Interviewer: What is the target?

Designer: It is 8-oxo-dGTP diphosphatase from Halodesulfovibrio, possibly just one domain of it. The binder is a nanobody.

Interviewer: Here is the target sequence: MKKAITVVAGIVWDGERYLAARRPANAPFGGFWEFPGGKIEPGETPEAALVREFQEELDITPTEWKYWQTLTHEYEELIVTLLFFHITAFEGTLIPQEGHTVQWVMPHEACELDFLKADIPIVQALTTLA

And the starting nanobody, numbered sequentially rather than by an antibody scheme: QVQLVESGGGLVQPGGSLRLSCAASGITIGDLVVGWYRQAPGKQRELVARSAKGRPPLYADSVKGRFTISRDNDKSTVYLQMNSLKPEDTAVYYCNIGKDGVGKYTDDTSWGQGTQVTVSS

A model of the two together, with the target as the first chain:
């Protein structure tokens, strides 16, 4: 049987730009870009996980969000379900806590960034939003 | 279970060259992300070079122009050609492989045991 995990990810907007994060060089898959987020823990709602992960990774607290869509990716050893949320407001000063480099990007600029394969469909979909 | 065996390390003079190999058994590497990392004493492990299908190779700034990552998918082997070696390149070099997908779950990646590269006069 394959492992199954559920992950939350947030698209943080500042005007027409959103936040992209690049994995630190000392991590596996270092240098790839991703949307901030992480695993939902046992007993945790997706919304609670979203807030916790953004506090842990970026030292901010999302205050307004909207569920957008779910992607499922099946690998030989793992099934990953990604729940994507738009985040339109947060409290705090954004400071990466885990060694990520962060960048605010226009959706079309993000297509030139080397995103993880699971995130590429989201990057593409965001180019067609108003 | 995937096994990775690095080889090709050794003692070399500054300006010399080495070619590292990482033989992967139990897995086909064509669709995998493969990378070379290094760790010098007292330092964190750092990415040296990364290769993924359909993507340009990525190199650390400190090695650009001197190191080249390549792979032979038929032999399930990853290479690192290291030219113009400097004392600062002295480290244990590790290869890493994993699926290109969900980086936050990379705990499922595989690492080799490492091969020592020593650059000194």
């Amino acid at each position: 049987m394959k492992k199954a995990i559920t992950v939350v990810a947030g698209i943080v907007w500042d005007g027409e730009r959103y936040l992209a994060a690049r994995r630190p060089a000392n991590a596996p898959f270092g240098g790839f870009w991703e949307f901030p987020g992480g695993k939902i823990e046992p007993g945790e709602t997706p919304e609670a996980a979203l807030v916790r992960e953004f506090q842990e990774e970026l030292d901010i607290t999302p205050t307004e969000w909207k569920y957008w869509q779910t992607l499922t990716h099946e690998y030989e050893e793992l099934i990953v379900t990604l729940l994507f949320f738009h985040i339109t407001a947060f409290e705090g000063t954004l400071i990466p806590q885990e060694g990520h480099t962060v960048q605010w990007v226009m959706p079309h600029e993000a297509c030139e960034l080397d995103f993880l394969k699971a995130d590429i469909p989201i990057v593409q979909a965001l180019t067609t939003l108003a | 279970q995937v096994q990775l065996v690095e080889s090709g390390g050794g003692l070399v003079q500054p300006g010399g060259s080495l070619r590292l190999s990482c033989a992967a058994s139990g897995i086909t590497i064509g669709d995998l992300v493969v990378g070379w990392y290094r760790q010098a004493p007292g330092k964190q492990r750092e990415l040296v070079a990364r290769s993924a299908k359909g993507r340009p190779p990525l190199y650390a700034d400190s090695v650009k122009g001197r190191f080249t990552i390549s792979r032979d998918n038929d032999k399930s082997t990853v290479y690192l050609q290291m030219n113009s070696l400097k004392p600062e390149d002295t480290a244990v070099y590790y290869c890493n492989i994993g699926k290109d997908g969900v980086g936050k779950y990379t705990d499922d990646t595989s690492w080799g045991q490492g091969t020592q590269v020593t650059v000194s006069s």

Where does it sit?

Designer: Its framework, CDR1 and CDR2 meet the target's loop from A25 to F32, and CDR2 also reaches the target's D114. CDR3 extends to the target's V7, E34, Y75, V80 and K117. All structures and binding effects here are computed predictions, not laboratory measurements. Each step is compared with the best design so far, the reference.

Interviewer: The first step is V102W, in CDR3. What happens?

Designer: Predicted affinity decreases. Valine rests against the target's V80, whereas the tryptophan variant cannot be placed reliably, so its contacts offer no explanation. The start remains the reference.

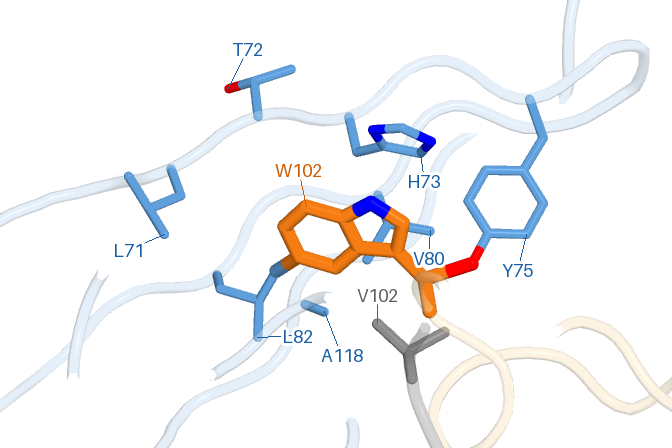
V102W near the target's H73, Y75, V80 and L82, with the old side chain gray, the new one orange and target residues blue. Throughout, dashed lines are the polar contacts of just the one model drawn; a bond that most other predictions lack is treated as absent in the text.

Interviewer: What about G101P, next door?

Designer: It comes out behind in the prediction and is dropped. Glycine only grazes the target's Y75 and L116 to A118. Proline restricts the backbone and might disturb this loop, but the pose is too uncertain to tell.

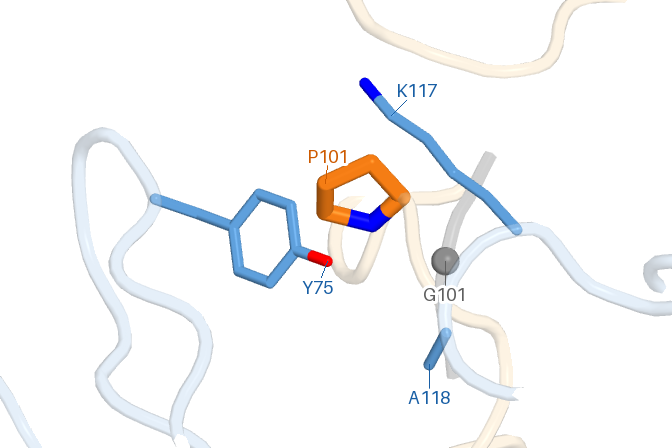
G101P with the target's Y75, K117 and A118.

Interviewer: And R50M/K99Y, in CDR2 and CDR3?

Designer: The pair is expected to hurt, so the reference stays. Methionine keeps arginine's contact with the target's F32 but cannot form its salt bridge to D114. Tyrosine touches the target's Y75, as lysine does, and adds L78. Meanwhile, the framework loses hydrogen bonds to the target's A25 and A27, and the binder's D31 nears the like-charged target residue E76. These costs may outweigh the added contact.

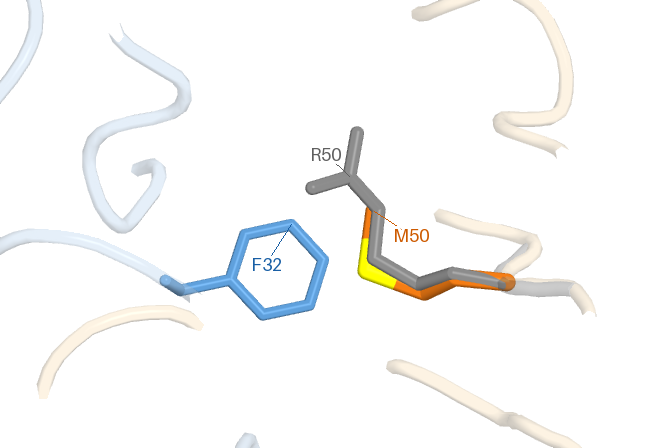
R50M beside the target's F32, with the old binder laid onto the new pose.

Interviewer: How does N96W/V102W/T109S fare, all in CDR3?

Designer: Predicted affinity increases, making this the reference. N96 only brushes the target's P28, while W96 lies against P28 and F29. S109 largely gives up threonine's contact with those residues. W102 expands from the target's V80 to H73, Y75, L82 and A118, and hydrogen-bonds to Y75. Large rings plausibly suit these aromatic and nonpolar surfaces. Since V102W alone falls behind, its effect evidently depends on the accompanying changes.

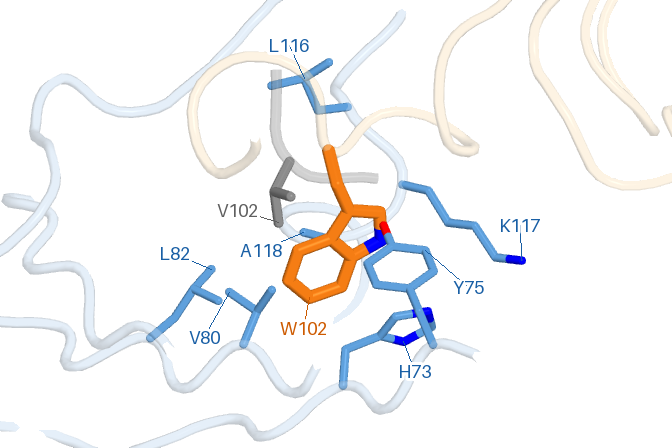
V102W among the target's H73, Y75, V80, L82 and A118.

Interviewer: What does Y105I do, further along CDR3?

Designer: It is predicted to diminish binding and is not kept. Tyrosine touches the target's V7, V80, L82 and A118 and hydrogen-bonds to D119. Isoleucine settles against I5, L78 and V80, with no polar group for that bond. The binder's W102 also loses its bond to the target's Y75. Nonpolar contact alone may be insufficient here.

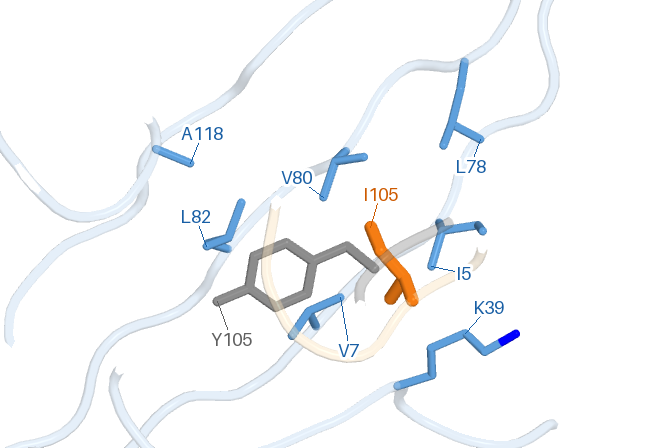
Y105I with the target's I5, V7, L78, V80 and L82.

Interviewer: Take R55K/G103R, in CDR2 and CDR3.

Designer: Predicted affinity decreases sharply, and both are discarded. R55 leans on the target's F32, forms a salt bridge with D114 and hydrogen-bonds to the F115 backbone. G103 just skims the target's F29. Lysine may not reproduce that network, or arginine may crowd the loop, but without a dependable pose neither can be blamed.

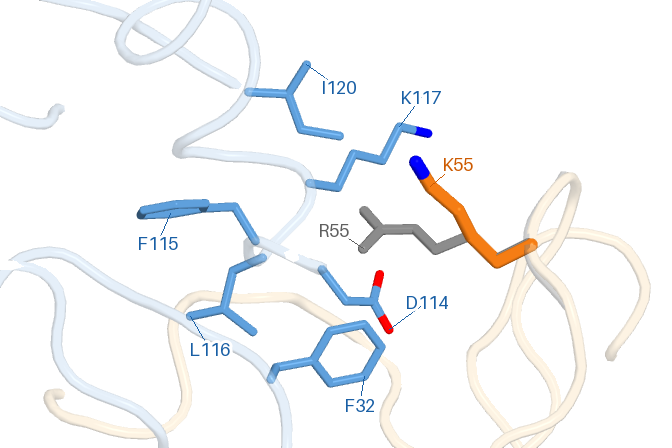
R55K near the target's F32, D114 and F115, with the variant laid onto the earlier design's pose.

Interviewer: And R50Y/Y105K?

Designer: The prediction puts it behind, leaving the reference unchanged. Y50 trades the salt bridge to the target's D114 for contact with F29 and G30, including backbone hydrogen bonds. K105 abandons tyrosine's nonpolar patch and hardly reaches the target's K39, another positive residue. The pose shifts, and vacating that patch could be the larger cost.

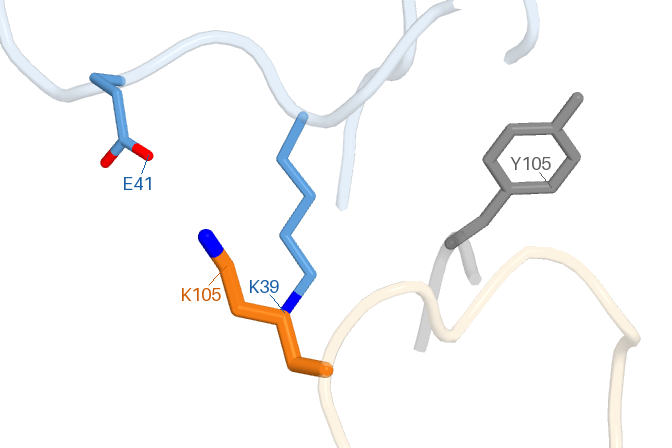
Y105K near the target's K39 and E41, with the old binder laid onto the new pose.

Interviewer: What about K99G/D100E/G103Y, within CDR3?

Designer: It is expected to hurt and is set aside. Position 99 has little contact either way. E100 rests on the target's Y75 and Y103 on V80, where their predecessors contribute little. However, the binder's Y105 loses V80, and K104 loses a hydrogen bond to the target's F35 backbone. The new ring may be displacing existing contacts.

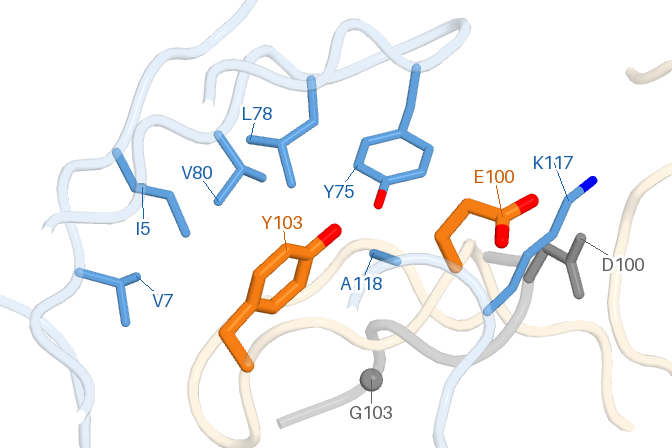
G103Y and D100E near the target's Y75, V80 and K117, with the old binder laid onto the new pose.

Interviewer: How about R50H/T106V, in CDR2 and CDR3?

Designer: This is predicted to boost binding and becomes the reference. Histidine forgoes the salt bridge to the target's D114 but fits against F29, G30 and F32, hydrogen-bonding to the G30 backbone. Valine keeps threonine's contact with the target's L78 and adds Y75. Closer fit may compensate for the hydrogen bonds that the binder's W102 and Y105 lose. Y50 makes similar contacts in a losing pair, so these alone do not guarantee a gain.

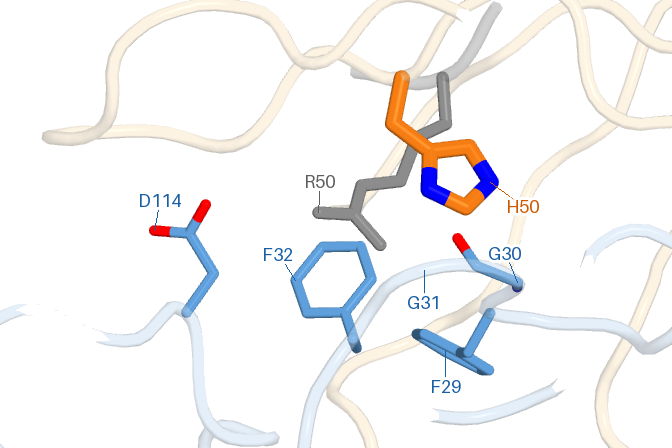
R50H with the target's F29, G30, F32 and D114.

Interviewer: What does L58F do in CDR2?

Designer: Predicted affinity decreases, so leucine stays. It touches the target's G31, whereas phenylalanine meets R22, and the binder's H50 loses its packing against the target's F29 and G30. The larger ring seems to unsettle the fit along this loop.

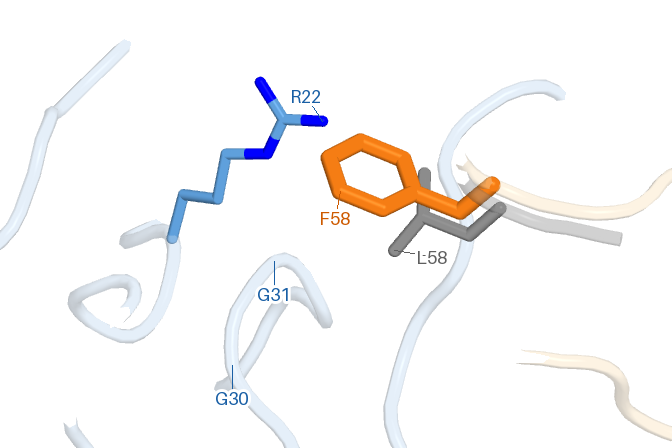
L58F with the target's R22, G30 and G31.

Interviewer: And G101P/Y105H together?

Designer: They come out ahead in the prediction and are carried forward. Proline rests on the target's Y75, which glycine does not. Histidine leaves tyrosine's place by the target's V7 and L82 for I5, Y75 and L78, hydrogen-bonding to Y75. The binder's W102 gains a backbone hydrogen bond with the target's A118, though R55 loses its salt bridge to D114. Proline may stabilize a rearranged CDR3, but it falls behind alone in the starting design, so context seems to matter.

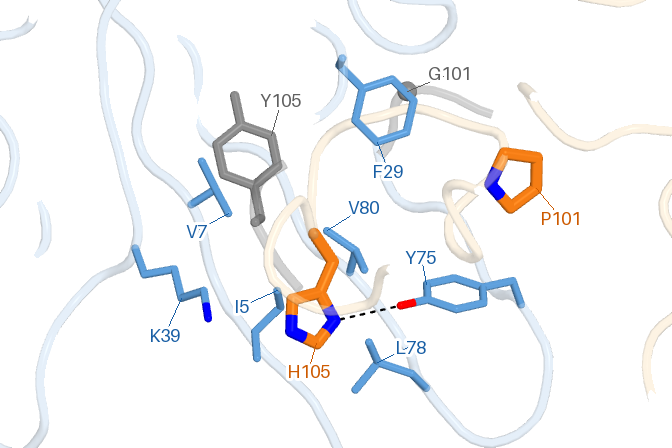
Y105H and G101P with the target's I5, V7, Y75 and L78.

Interviewer: What if H50R/W96N restores two original residues?

Designer: Predicted affinity decreases steeply, and the reference holds. Arginine regains the salt bridge to the target's D114 and still bonds to G30, but lacks histidine's packing on F29 and G30. Asparagine keeps the target's P28 but loses F29. The binder's W102 also loses its backbone bond with the target's A118. Covering F29 may matter more than pairing charges.

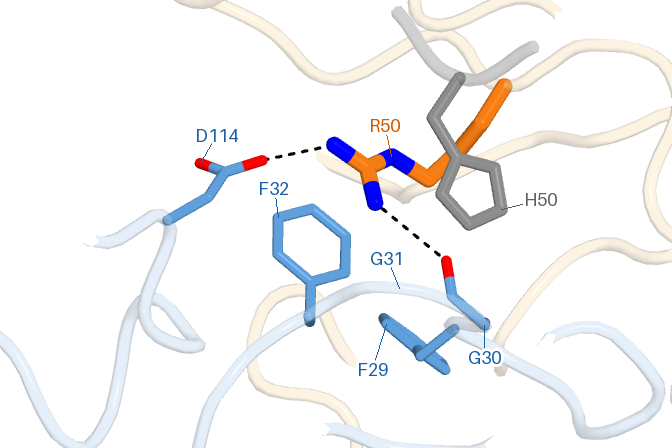
H50R with the target's F29, G30, F32 and D114.

Interviewer: What about G30S, in the binder's CDR1?

Designer: It is expected to help and becomes the reference. Neither glycine nor serine touches the target consistently, so direct contacts do not explain this. The binder's neighboring D31 and L32 now meet the target's Y75, while its D100 moves from the target's H73 and Y75 to L78. Serine may act indirectly through loop shape.

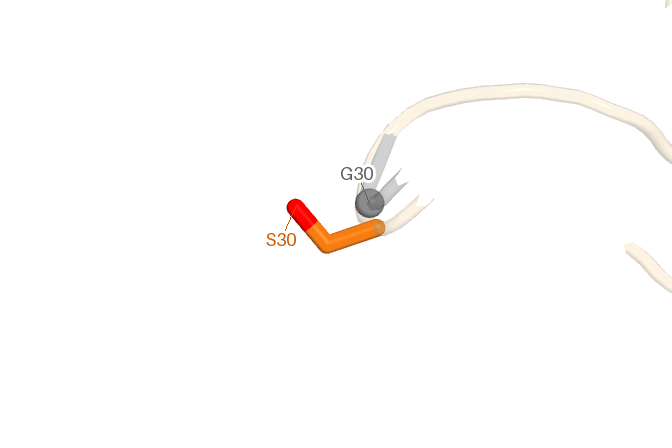
The binder's G30S, with no target residue close enough to be drawn.

Interviewer: How does D31W/W102H/V106W fare, across CDR1 and CDR3?

Designer: It falls far behind in the prediction and is rejected. The binder's W31 meets the target's E76 instead of Y75. H102 touches the target's V7, Y75 and V80 and bonds to Y75, but lacks tryptophan's bonds to the E74 and A118 backbones. W106 extends valine's contact with the target's P28 to N26 and A27, while the binder's W96 loses P28. The pose shifts, suggesting that the redistributed bulk disrupts several anchors.

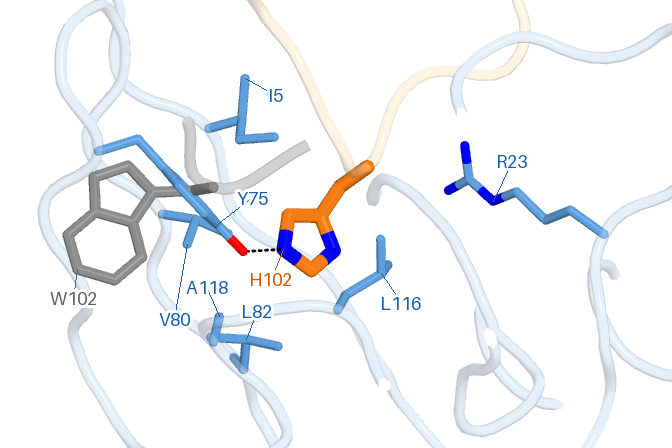
W102H near the target's Y75, V80 and A118, with the old binder laid onto the new pose.

Interviewer: And W96N/H105Y/V106T, all in CDR3?

Designer: These reversions are predicted to diminish binding greatly and are not kept. N96 loses the target's F29 and scarcely reaches P28, while T106 loses valine's hold on P28. In the reference, H105 lies against the target's K3 to I5, L78 and I79, bonding to the I79 backbone; tyrosine merely brushes I5 and K39. The binder's W102 loses its bonds to the target's backbone too. The loss is probably shared among these sites.

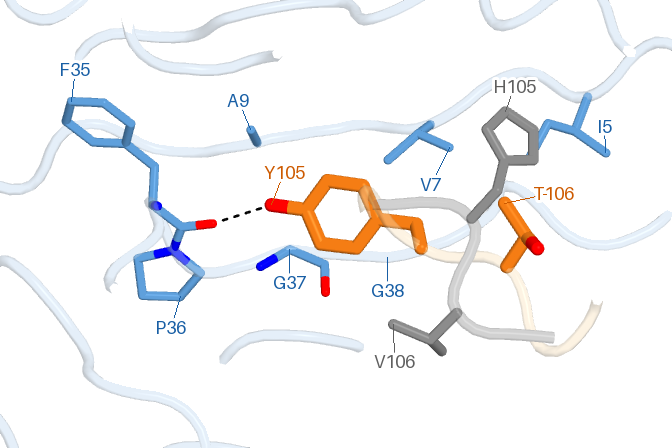
H105Y and V106T near the target's I5, V7 and F35 to G38, with the old binder laid onto the new pose.

Interviewer: Which design is best overall?

Designer: The one carrying G30S/R50H/N96W/G101P/V102W/Y105H/T106V/T109S. Its predicted affinity is far above the start's, and its modelled interface is confident.

Its sequence is: QVQLVESGGGLVQPGGSLRLSCAASGITISDLVVGWYRQAPGKQRELVAHSAKGRPPLYADSVKGRFTISRDNDKSTVYLQMNSLKPEDTAVYYCWIGKDPWGKHVDDSSWGQGTQVTVSS

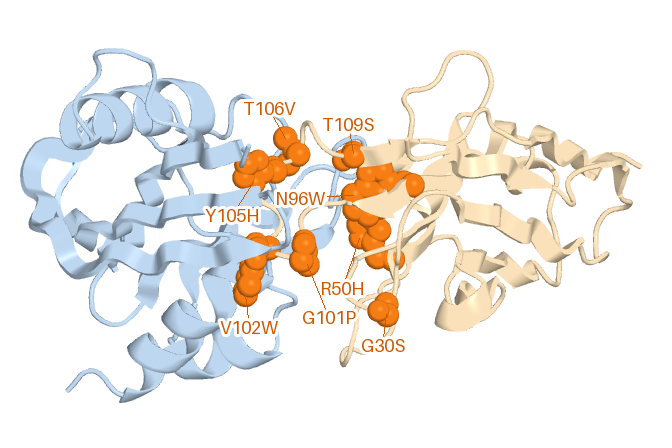
The final complex, with the target pale blue, the binder pale orange and side chains that differ from the start as orange spheres.

Interviewer: What does this target want from a binder?

Designer: The predictions favor rings against the target's P28 to F32 loop, supplied by the binder's W96 and H50, with framework Y37 and L47 hydrogen-bonding to the target's backbone. They also favor keeping the binder's R55 and L58 in CDR2.

In CDR3, they favor proline at 101 against the target's Y75, a large aromatic at 102 spanning H73, V80 and A118, a small polar ring at 105 near I5 and I79, and a compact nonpolar residue at 106. The binder's K104, never varied, forms salt bridges with the target's E34 and D119. Serine at binder position 30 appears to help indirectly.

Designs fare worse in the predictions with bulk at binder positions 58 or 103, isoleucine or lysine at 105, or asparagine restored at 96, and regaining salt bridges to the target's D114 does not make up for lost packing. Most of this evidence comes from grouped changes, so the predictions favor these residues in combination: W102 and P101 each fall behind when introduced alone.